Side-chain replacements in an antibody Fv against ribosomal protein uL23

The target was the large ribosomal subunit protein uL23 of Acidithiobacillus ferrooxidans.

Target sequence: MNAERKYLVLLAPVISEKSTMVQQQANQFVFKVARDATKREIRSAVEKLFEVQVLSVQTCNYLGKEKRVGRHVGRRSSWKKAYVRLAEGSSIDYGVA

Starting design: VH: EVQLQQSGPGLVKPSQTLSLTCAISGDSVSNTENRWNWIRQSPSRGLEWLGRTFYIGQWYNDYAVSVKSRITINPDTSKNQFSLQLNSVTPEDTAVYYCARAQLREDSDYSSTPFDVWGQGTMVTVSS VL: QAVVTQPASVSGSPGQSITISCTGTSSDVRDMDYVSWYQQHPGKAPKLIIYEATKRASGISYRFSGSKSGNTASLTISGLQAEDEANYYCSSGRGRVSFGGGTKVTVL

A model of the two together, with the target as the first chain:
């Protein structure tokens, strides 16, 4: 039951020039996470799923992009980004392309 | 019951690529609770973890520093397998190679996963 | 980087108890929380016996027990039997696993 929550908290890695830079400079890894995820849940999920030691978690919220469907204007769901700093010697590597 | 069946050549020439495959039965290579590992054993170095691949919404790899520049571990979801490629081999790469599953345990308070299922082992000799 | 060391060999007579140590070289004693123990008979793959320092794997005899104190994890085999003669390896670390050099157990 609580074990299933950890798969719902971490949605996807965020891979960009900015996220690659923070990884190299600060051993920080960036994830798209569930909107309702707390910092404690994010730490627990990353530590359990990747088997690493997390030093800190920072989060920020992003608004979903505006979307037009016919005559209606809506908004895609908002999402949360997490910056996860790992202890020295720990890393997360993405799979090959 | 989960079983791992290894295959691949037992003799590789120096400077070539060592290539092994591990077929999985009784579980899926994309099961998010599993970590798929390669481990080797030689008289001079003993047991040595080489790396792993795993799926949690996306594929991830984790490689031992000693081989990181030469190793690739790939899943094959259509065949329910995962492979090992080790480039530019030397006689020091001669060993018995094992594939192994580590499964996340729900009764664990720690973030660690032991190797609970092992393949039968493949003796690989690197020699001219 | 959690390097661990084991004695090269340990021996005992049938019915006795023996203990194998696994000592970390890191100052972080939490590395010993993740110790696993494996039994390997000649020509066979390793078999998991203890994980997380103290937990027995499924189907493993109660004669096998694990403990830890400070920077040392220990495997104890009570009621030693001939079939316990094998090599025993400890491992430590999370994700990036390091194995000890192995201990040959001889039953006299």
């Amino acid at each position: 039951m609580n074990a299933e929550r950890k798969y719902l908290v971490l949605l996807a890695p965020v891979i960009s020039e900015k996220s690659t830079m923070v990884q190299q400079q600060a051993n920080q890894f960036v994830f798209k996470v569930a909107r309702d995820a707390t910092k404690r849940e994010i730490r627990s999920a990353v530590e359990k799923l990747f088997e690493v030691q997390v030093l800190s978690v920072q989060t920020c919220n992003y608004l979903g992009k505006e979307k037009r469907v016919g005559r209606h204007v809506g908004r895609r769901s908002s999402w949360k980004k997490a910056y996860v700093r790992l202890a020295e010697g720990s890393s997360i590597d993405y799979g090959v392309a | 019951e989960v079983q791992l069946q290894q295959s691949g050549p037992g003799l590789v020439k120096p400077s070539q690529t060592l290539s092994l495959t591990c077929a999985i039965s009784g579980d899926s290579v994309s099961n998010t609770e599993n970590r798929w590992n390669w481990i080797r054993q030689s008289p001079s170095r003993g047991l040595e973890w080489l790396g792993r691949t795993f799926y949690i919404g996306q594929w991830y790899n984790d490689y031992a520093v000693s081989v990181k520049s030469r190793i690739t571990i790939n899943p094959d979801t259509s065949k329910n397998q995962f492979s090992l490629q080790l480039n530019s081999v030397t006689p020091e790469d001669t060993a018995v190679y094992y594939c192994a599953r580590a499964q996340l345990r729900e009764d664990s308070d720690y973030s660690s996963t032991p190797f609970d299922v092992w393949g039968q082992g493949t003796m690989v000799t690197v020699s001219s | 980087q959690a390097v661990v060391t084991q004695p090269a060999s340990v021996s005992g007579s049938p019915g006795q108890s023996i203990t194998i140590s696994c000592t970390g070289t890191s100052s972080d004693v939490r590395d010993m929380d993740y110790v696993s123990w494996y039994q390997q008979h000649p020509g066979k793959a390793p078999k998991l016996i203890i994980y997380e320092a103290t937990k027995r794997a499924s189907g493993i005899s109660y004669r096998f027990s694990g403990s830890k104190s400070g920077n040392t994890a220990s495997l104890t085999i009570s009621g030693l039997q001939a079939e316990d003669e094998a090599n025993y390896y400890c491992s430590s670390g999370r994700g990036r696993v390091s194995f000890g050099g192995g201990t040959k157990v001889t039953v006299l």

All structures and binding outcomes here were computed, not measured. Numbering runs sequentially along each chain and follows no antibody convention.

The starting design sat on the target mainly through CDR-H2. Heavy F54, I56, Q58 and Y60 covered a largely nonpolar surface formed by target Y7, P13, L49, F50, I92 and Y94, while heavy W59 and N61 paired backbone to backbone with target G95 and D93. Heavy R52 formed a salt bridge with target E51, and heavy K68 another with target D93. CDR-H3 reached target A3, K48 and E51, and CDR-L3 met target E51, V52 and S91.

1. Given heavy F54L, G57K and S112R, the binder was predicted to bind better. Leucine kept the contact with target F50. Lysine hydrogen-bonded to the backbone of target Y7 and L10, where glycine had had no steady partner, and arginine lay against target E51 and bonded to its backbone, where serine had only grazed it. The longer donors plausibly helped by reaching backbone carbonyls, though no replacement was tested alone. This variant became the current lead.

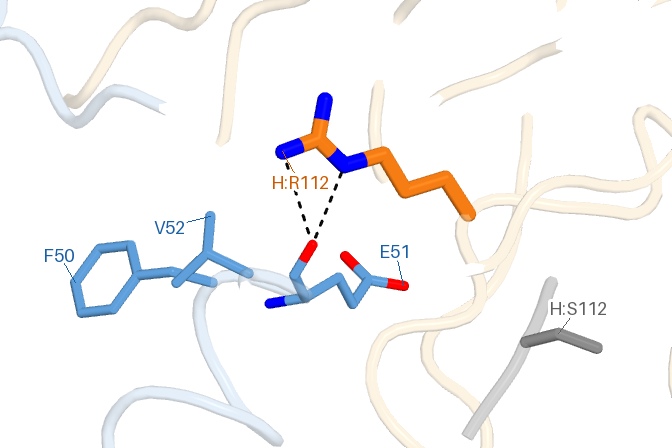
Heavy S112R near target F50, E51 and V52, with the old side chain gray, the new one orange and target residues blue. Dashes in these pictures mark polar contacts in a single prediction; the description keeps to bonds found in a majority of the models.

2. This trial introduced heavy R35K, Y60R and Y110W, and predicted affinity worsened greatly. No reliable pose emerged, so the new contacts were unknown. In the current lead, heavy R35 bonded to the backbone of target L49 and paired with target E51, heavy Y110 lay along target E51 to Q53, and heavy Y60 nestled among target P13, F31, F50, I92 and Y94. Placing a charge in that nonpolar patch was one likely cost. The replacements were dropped.

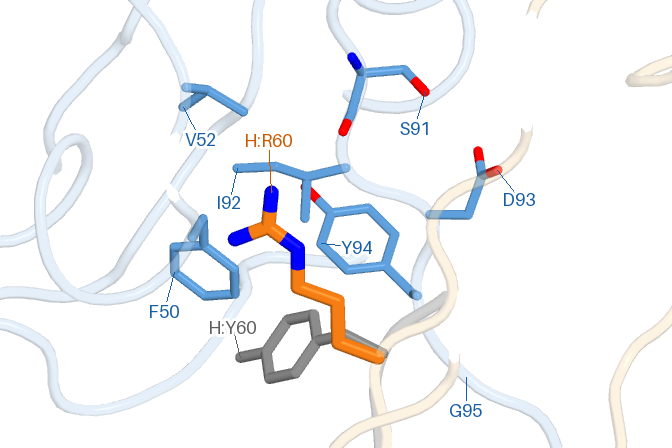
Heavy Y60R, overlaid on the earlier pose, near target F50, I92 and Y94.

3. With heavy Y110K and S111M, the variant was expected to roughly equal the current lead in binding. Lysine gave up the tyrosine's contacts with target E51, V52 and Q53, and methionine only brushed the target. The ring at heavy 110 therefore seemed dispensable. Neither replacement was kept.

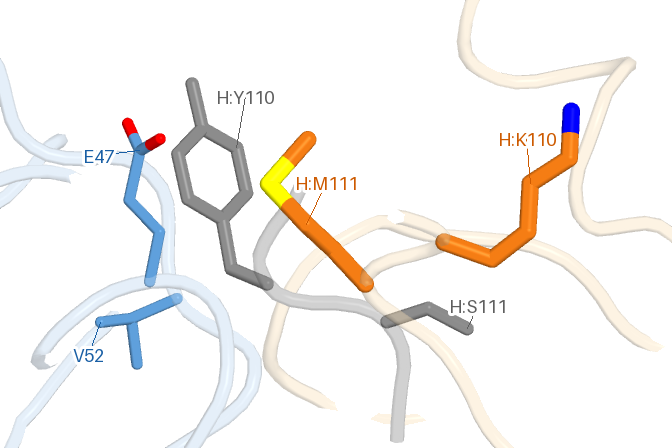
Heavy Y110K and S111M near target E47 and V52.

4. When light G95N was introduced, modelled binding stayed about the same. Glycine had scarcely met the target, whereas asparagine rested against target E51 and V52 and formed hydrogen bonds with the backbone of target E51 and S91. Heavy E106 meanwhile lost its bonds to target K6 and K48, which may have offset the gains. The current lead stood.

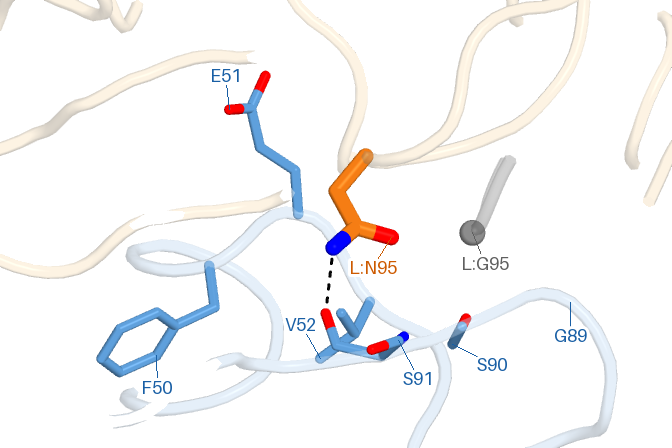
Light G95N near target E51, V52 and S91.

5. The change was heavy Y60F, and the predicted hold was neither tighter nor looser. Phenylalanine touched the same target residues as tyrosine, P13, F31, F50, I92 and Y94, suggesting that the ring did the work and the hydroxyl added little. Tyrosine was retained.

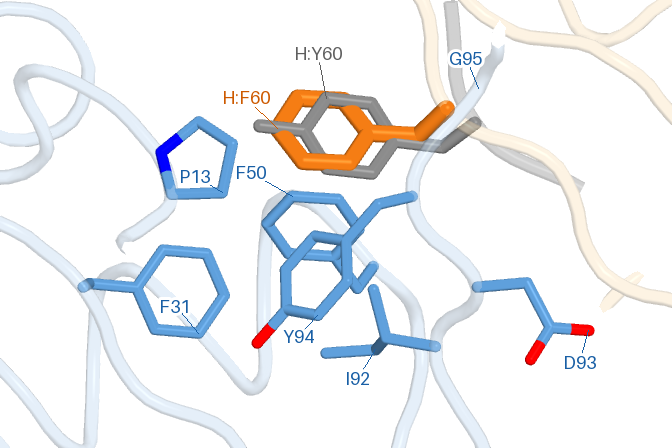
Heavy Y60F among target P13, F31, F50, I92 and Y94.

6. Given heavy Q58F, the binder was predicted to bind the target better. Glutamine had leaned on target P13, and phenylalanine covered target A12 as well. Alanine and proline offer hydrocarbon faces, which probably suited an aromatic ring better than a polar amide. This lone replacement was carried into the current lead.

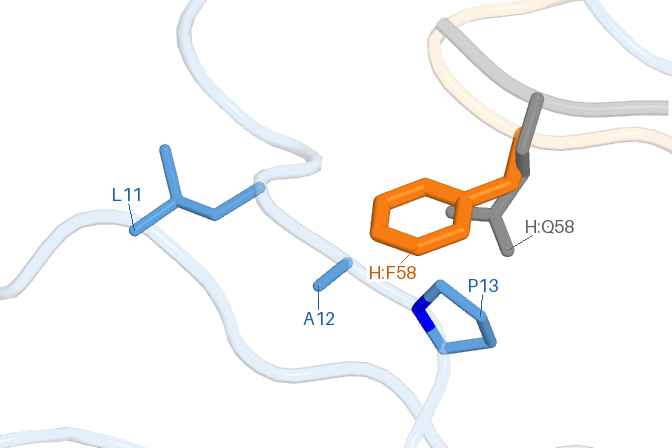
Heavy Q58F beside target L11, A12 and P13.

7. The replacement was light M32I, and computed affinity was maintained. Neither side chain made a lasting contact with the target, consistent with a position outside the interface. Methionine stayed.

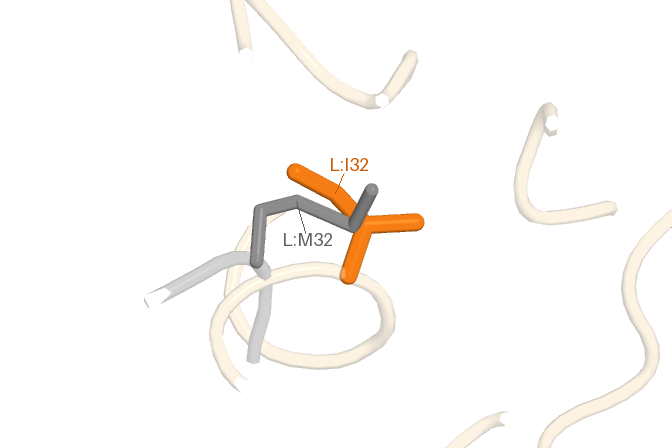
Light M32I, with no target residue close enough to be drawn.

8. With heavy W59F, the variant was expected to bind about as well as the current lead. Both residues hydrogen-bonded to target G95 through the main chain, an interaction that apparently did not need the larger ring. Tryptophan was kept.

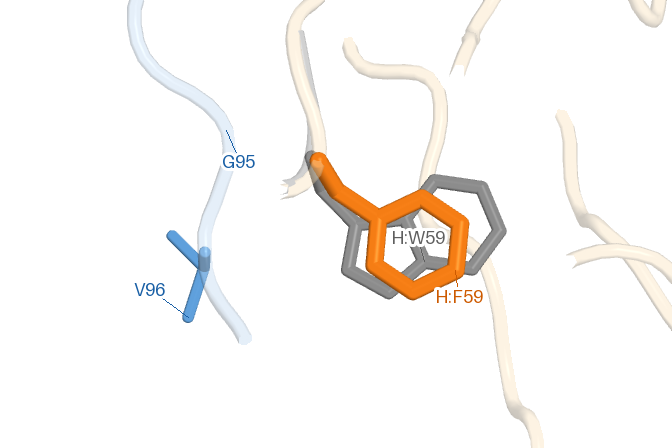
Heavy W59F beside target G95 and V96.

9. When heavy R35F, Y60N and Y110Q were introduced, predicted binding weakened sharply. The variant could not be placed on the target with confidence. Phenylalanine could not have reproduced the arginine's polar bonds to target L49 and E51, and asparagine was probably too small and polar for the patch around target F31 and F50. As in trial 2, heavy 35 and 60 changed together, so their effects could not be separated. The current lead was unchanged.

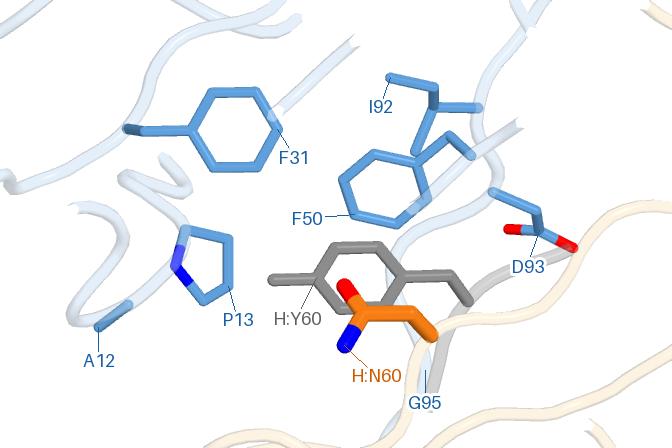
Heavy Y60N near target P13, F31, F50 and I92.

10. The changes were heavy N61Q, L104Q and R112H, and the modelled hold was far looser. Heavy Q61 preserved the backbone pairing with target D93. Heavy Q104 exchanged the leucine's contact with target E51 for hydrogen bonds to target K6 and the backbone of K48. Histidine hardly reached target E51, which arginine had held, and heavy R35 lost its salt bridge there. Less positive charge around that glutamate may have outweighed the new hydrogen bonds. The variant was set aside.

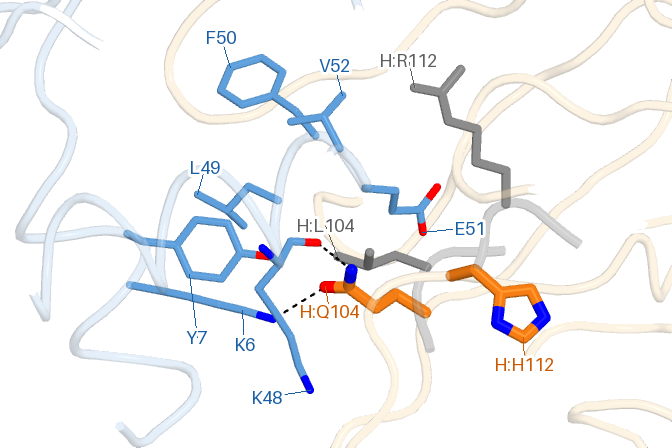
Heavy L104Q and R112H near target K6, K48 and E51.

11. Given heavy F58W and S111G, the variant was expected to about match the current lead in binding. Tryptophan stayed on target P13 and reached I15 in place of A12, while glycine, like serine, only skimmed target E51. Either aromatic side chain seemed adequate over the proline. Neither replacement was adopted.

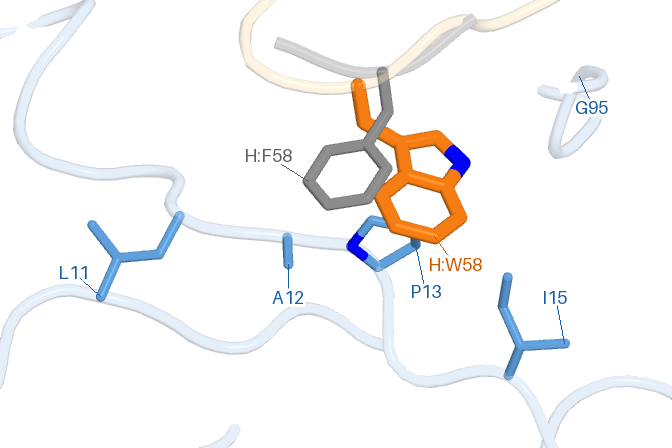
Heavy F58W beside target A12, P13 and I15.

12. When heavy D107L and Y110G were introduced, predicted binding improved. Aspartate had made no stable contact, but leucine settled against A3, E4 and Y7 on the target's first helix. Glycine gave up the tyrosine's contacts with target E47 and E51, and heavy L104 shifted onto target K48 and L49. Covering the helix and removing a negative charge near target E4 was a plausible explanation, although glycine may also have let the loop rearrange. Both replacements entered the current lead.

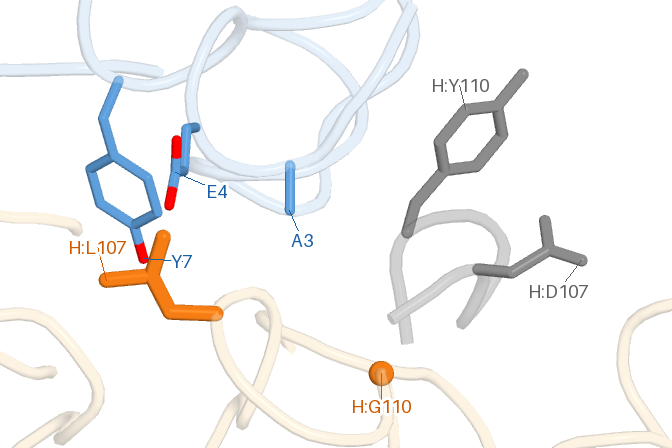
Heavy D107L and Y110G with target A3, E4 and Y7.

13. Given heavy T32Y, L54F and I56V, the binder was predicted to bind worse. Heavy 32 still met target Y7, and heavy 54 still met target F50. Valine, one carbon smaller than isoleucine, kept target Y7 but lost L49 and F50. That thinner packing may have been the cost, though the other replacements could have contributed. None was carried forward.

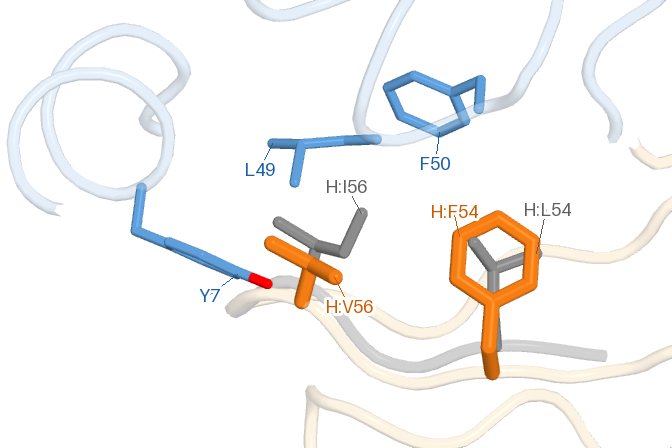
Heavy I56V and L54F near target Y7, L49 and F50.

14. This trial combined heavy E33V, F58R and E106D, and computed affinity fell steeply. Heavy E106 had lain against target A3 and Y7 and formed salt bridges with target K6 and K48, but the shorter aspartate held none of these. Arginine stayed on target P13 and bonded to the backbone of target G95, at the price of the aromatic ring. Heavy 33 remained marginal. Lost reach and the lost ring were both credible causes, and the current lead stood.

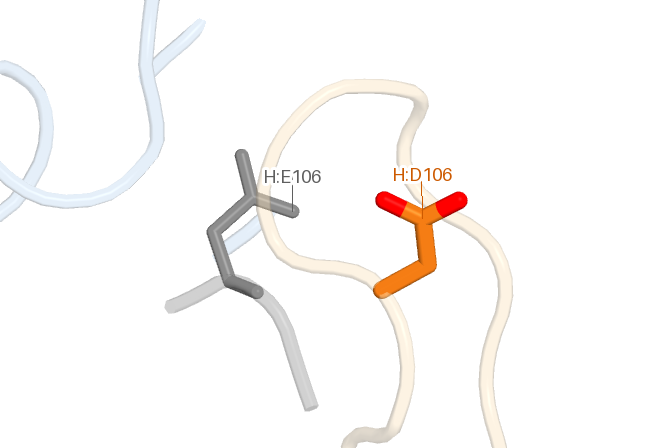
Heavy E106D, with no target residue near enough to be drawn.

15. With heavy K57I, Y60W and E106W, the variant was expected to fall short of the current lead in binding. Isoleucine traded a hydrogen bond to the backbone of target Y7 for contact with target L10, L11 and A12. Heavy W60 kept the tyrosine's partners and added target Y94, while heavy W106 lay on target Y7 and L49 without the glutamate's salt bridges. The added nonpolar contact may not have repaid the lost polar bonds. The variant was not kept.

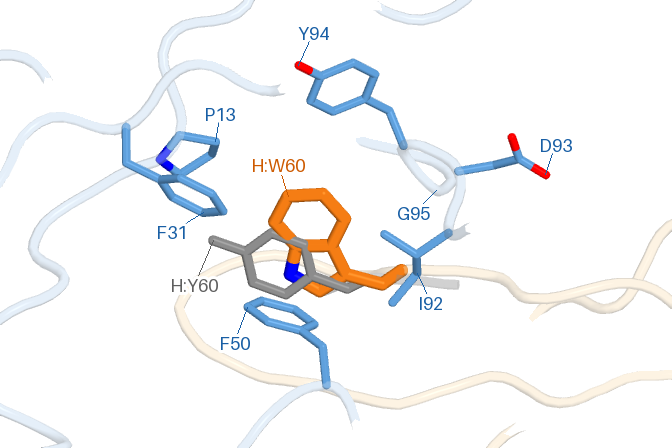
Heavy Y60W among target P13, F31, F50, I92 and Y94.

The best design was that of trial 12, carrying heavy F54L, G57K, Q58F, D107L, Y110G and S112R with an unchanged light chain. It was predicted to bind far better than the start, and its interface was modelled with confidence.

Final design: VH: EVQLQQSGPGLVKPSQTLSLTCAISGDSVSNTENRWNWIRQSPSRGLEWLGRTLYIKFWYNDYAVSVKSRITINPDTSKNQFSLQLNSVTPEDTAVYYCARAQLRELSDGSRTPFDVWGQGTMVTVSS VL: QAVVTQPASVSGSPGQSITISCTGTSSDVRDMDYVSWYQQHPGKAPKLIIYEATKRASGISYRFSGSKSGNTASLTISGLQAEDEANYYCSSGRGRVSFGGGTKVTVL

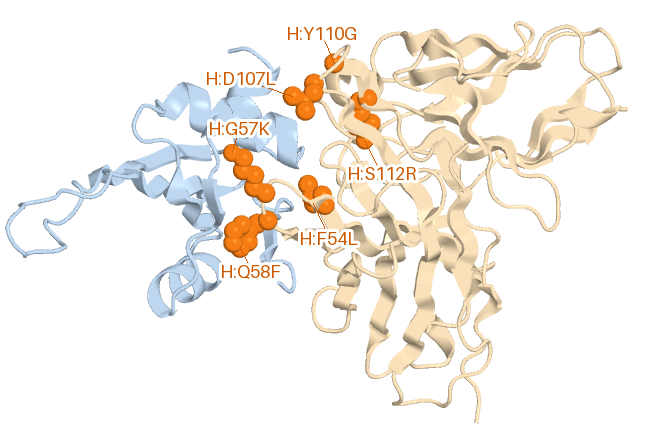
The final complex, with the target pale blue, the binder pale orange and side chains that differ from the start as orange spheres.

Against this target, the predictions favored a nonpolar CDR-H2 core: tyrosine or phenylalanine at heavy 60 among target P13, F31, F50 and I92, an aromatic ring at heavy 58 over target P13, and probably leucine and isoleucine at heavy 54 and 56 against target F50. Heavy 59 and 61 supplied backbone pairing. Around that core, on the less certain evidence of combined replacements, they favored long charged side chains: arginines at heavy 35 and 112 near target E51 alongside the unvaried heavy R52, lysine at heavy 57 for the target backbone, and glutamate at heavy 106 for target K6 and K48. Leucine at heavy 107, paired with glycine at heavy 110, suited the target's first helix.

The predictions disfavored combinations that put a charged or small polar residue at heavy 60, removed arginine from heavy 35 or 112, shortened heavy 56, or took the reach or charge from heavy 106. Additional contacts alone did not ensure better predicted binding.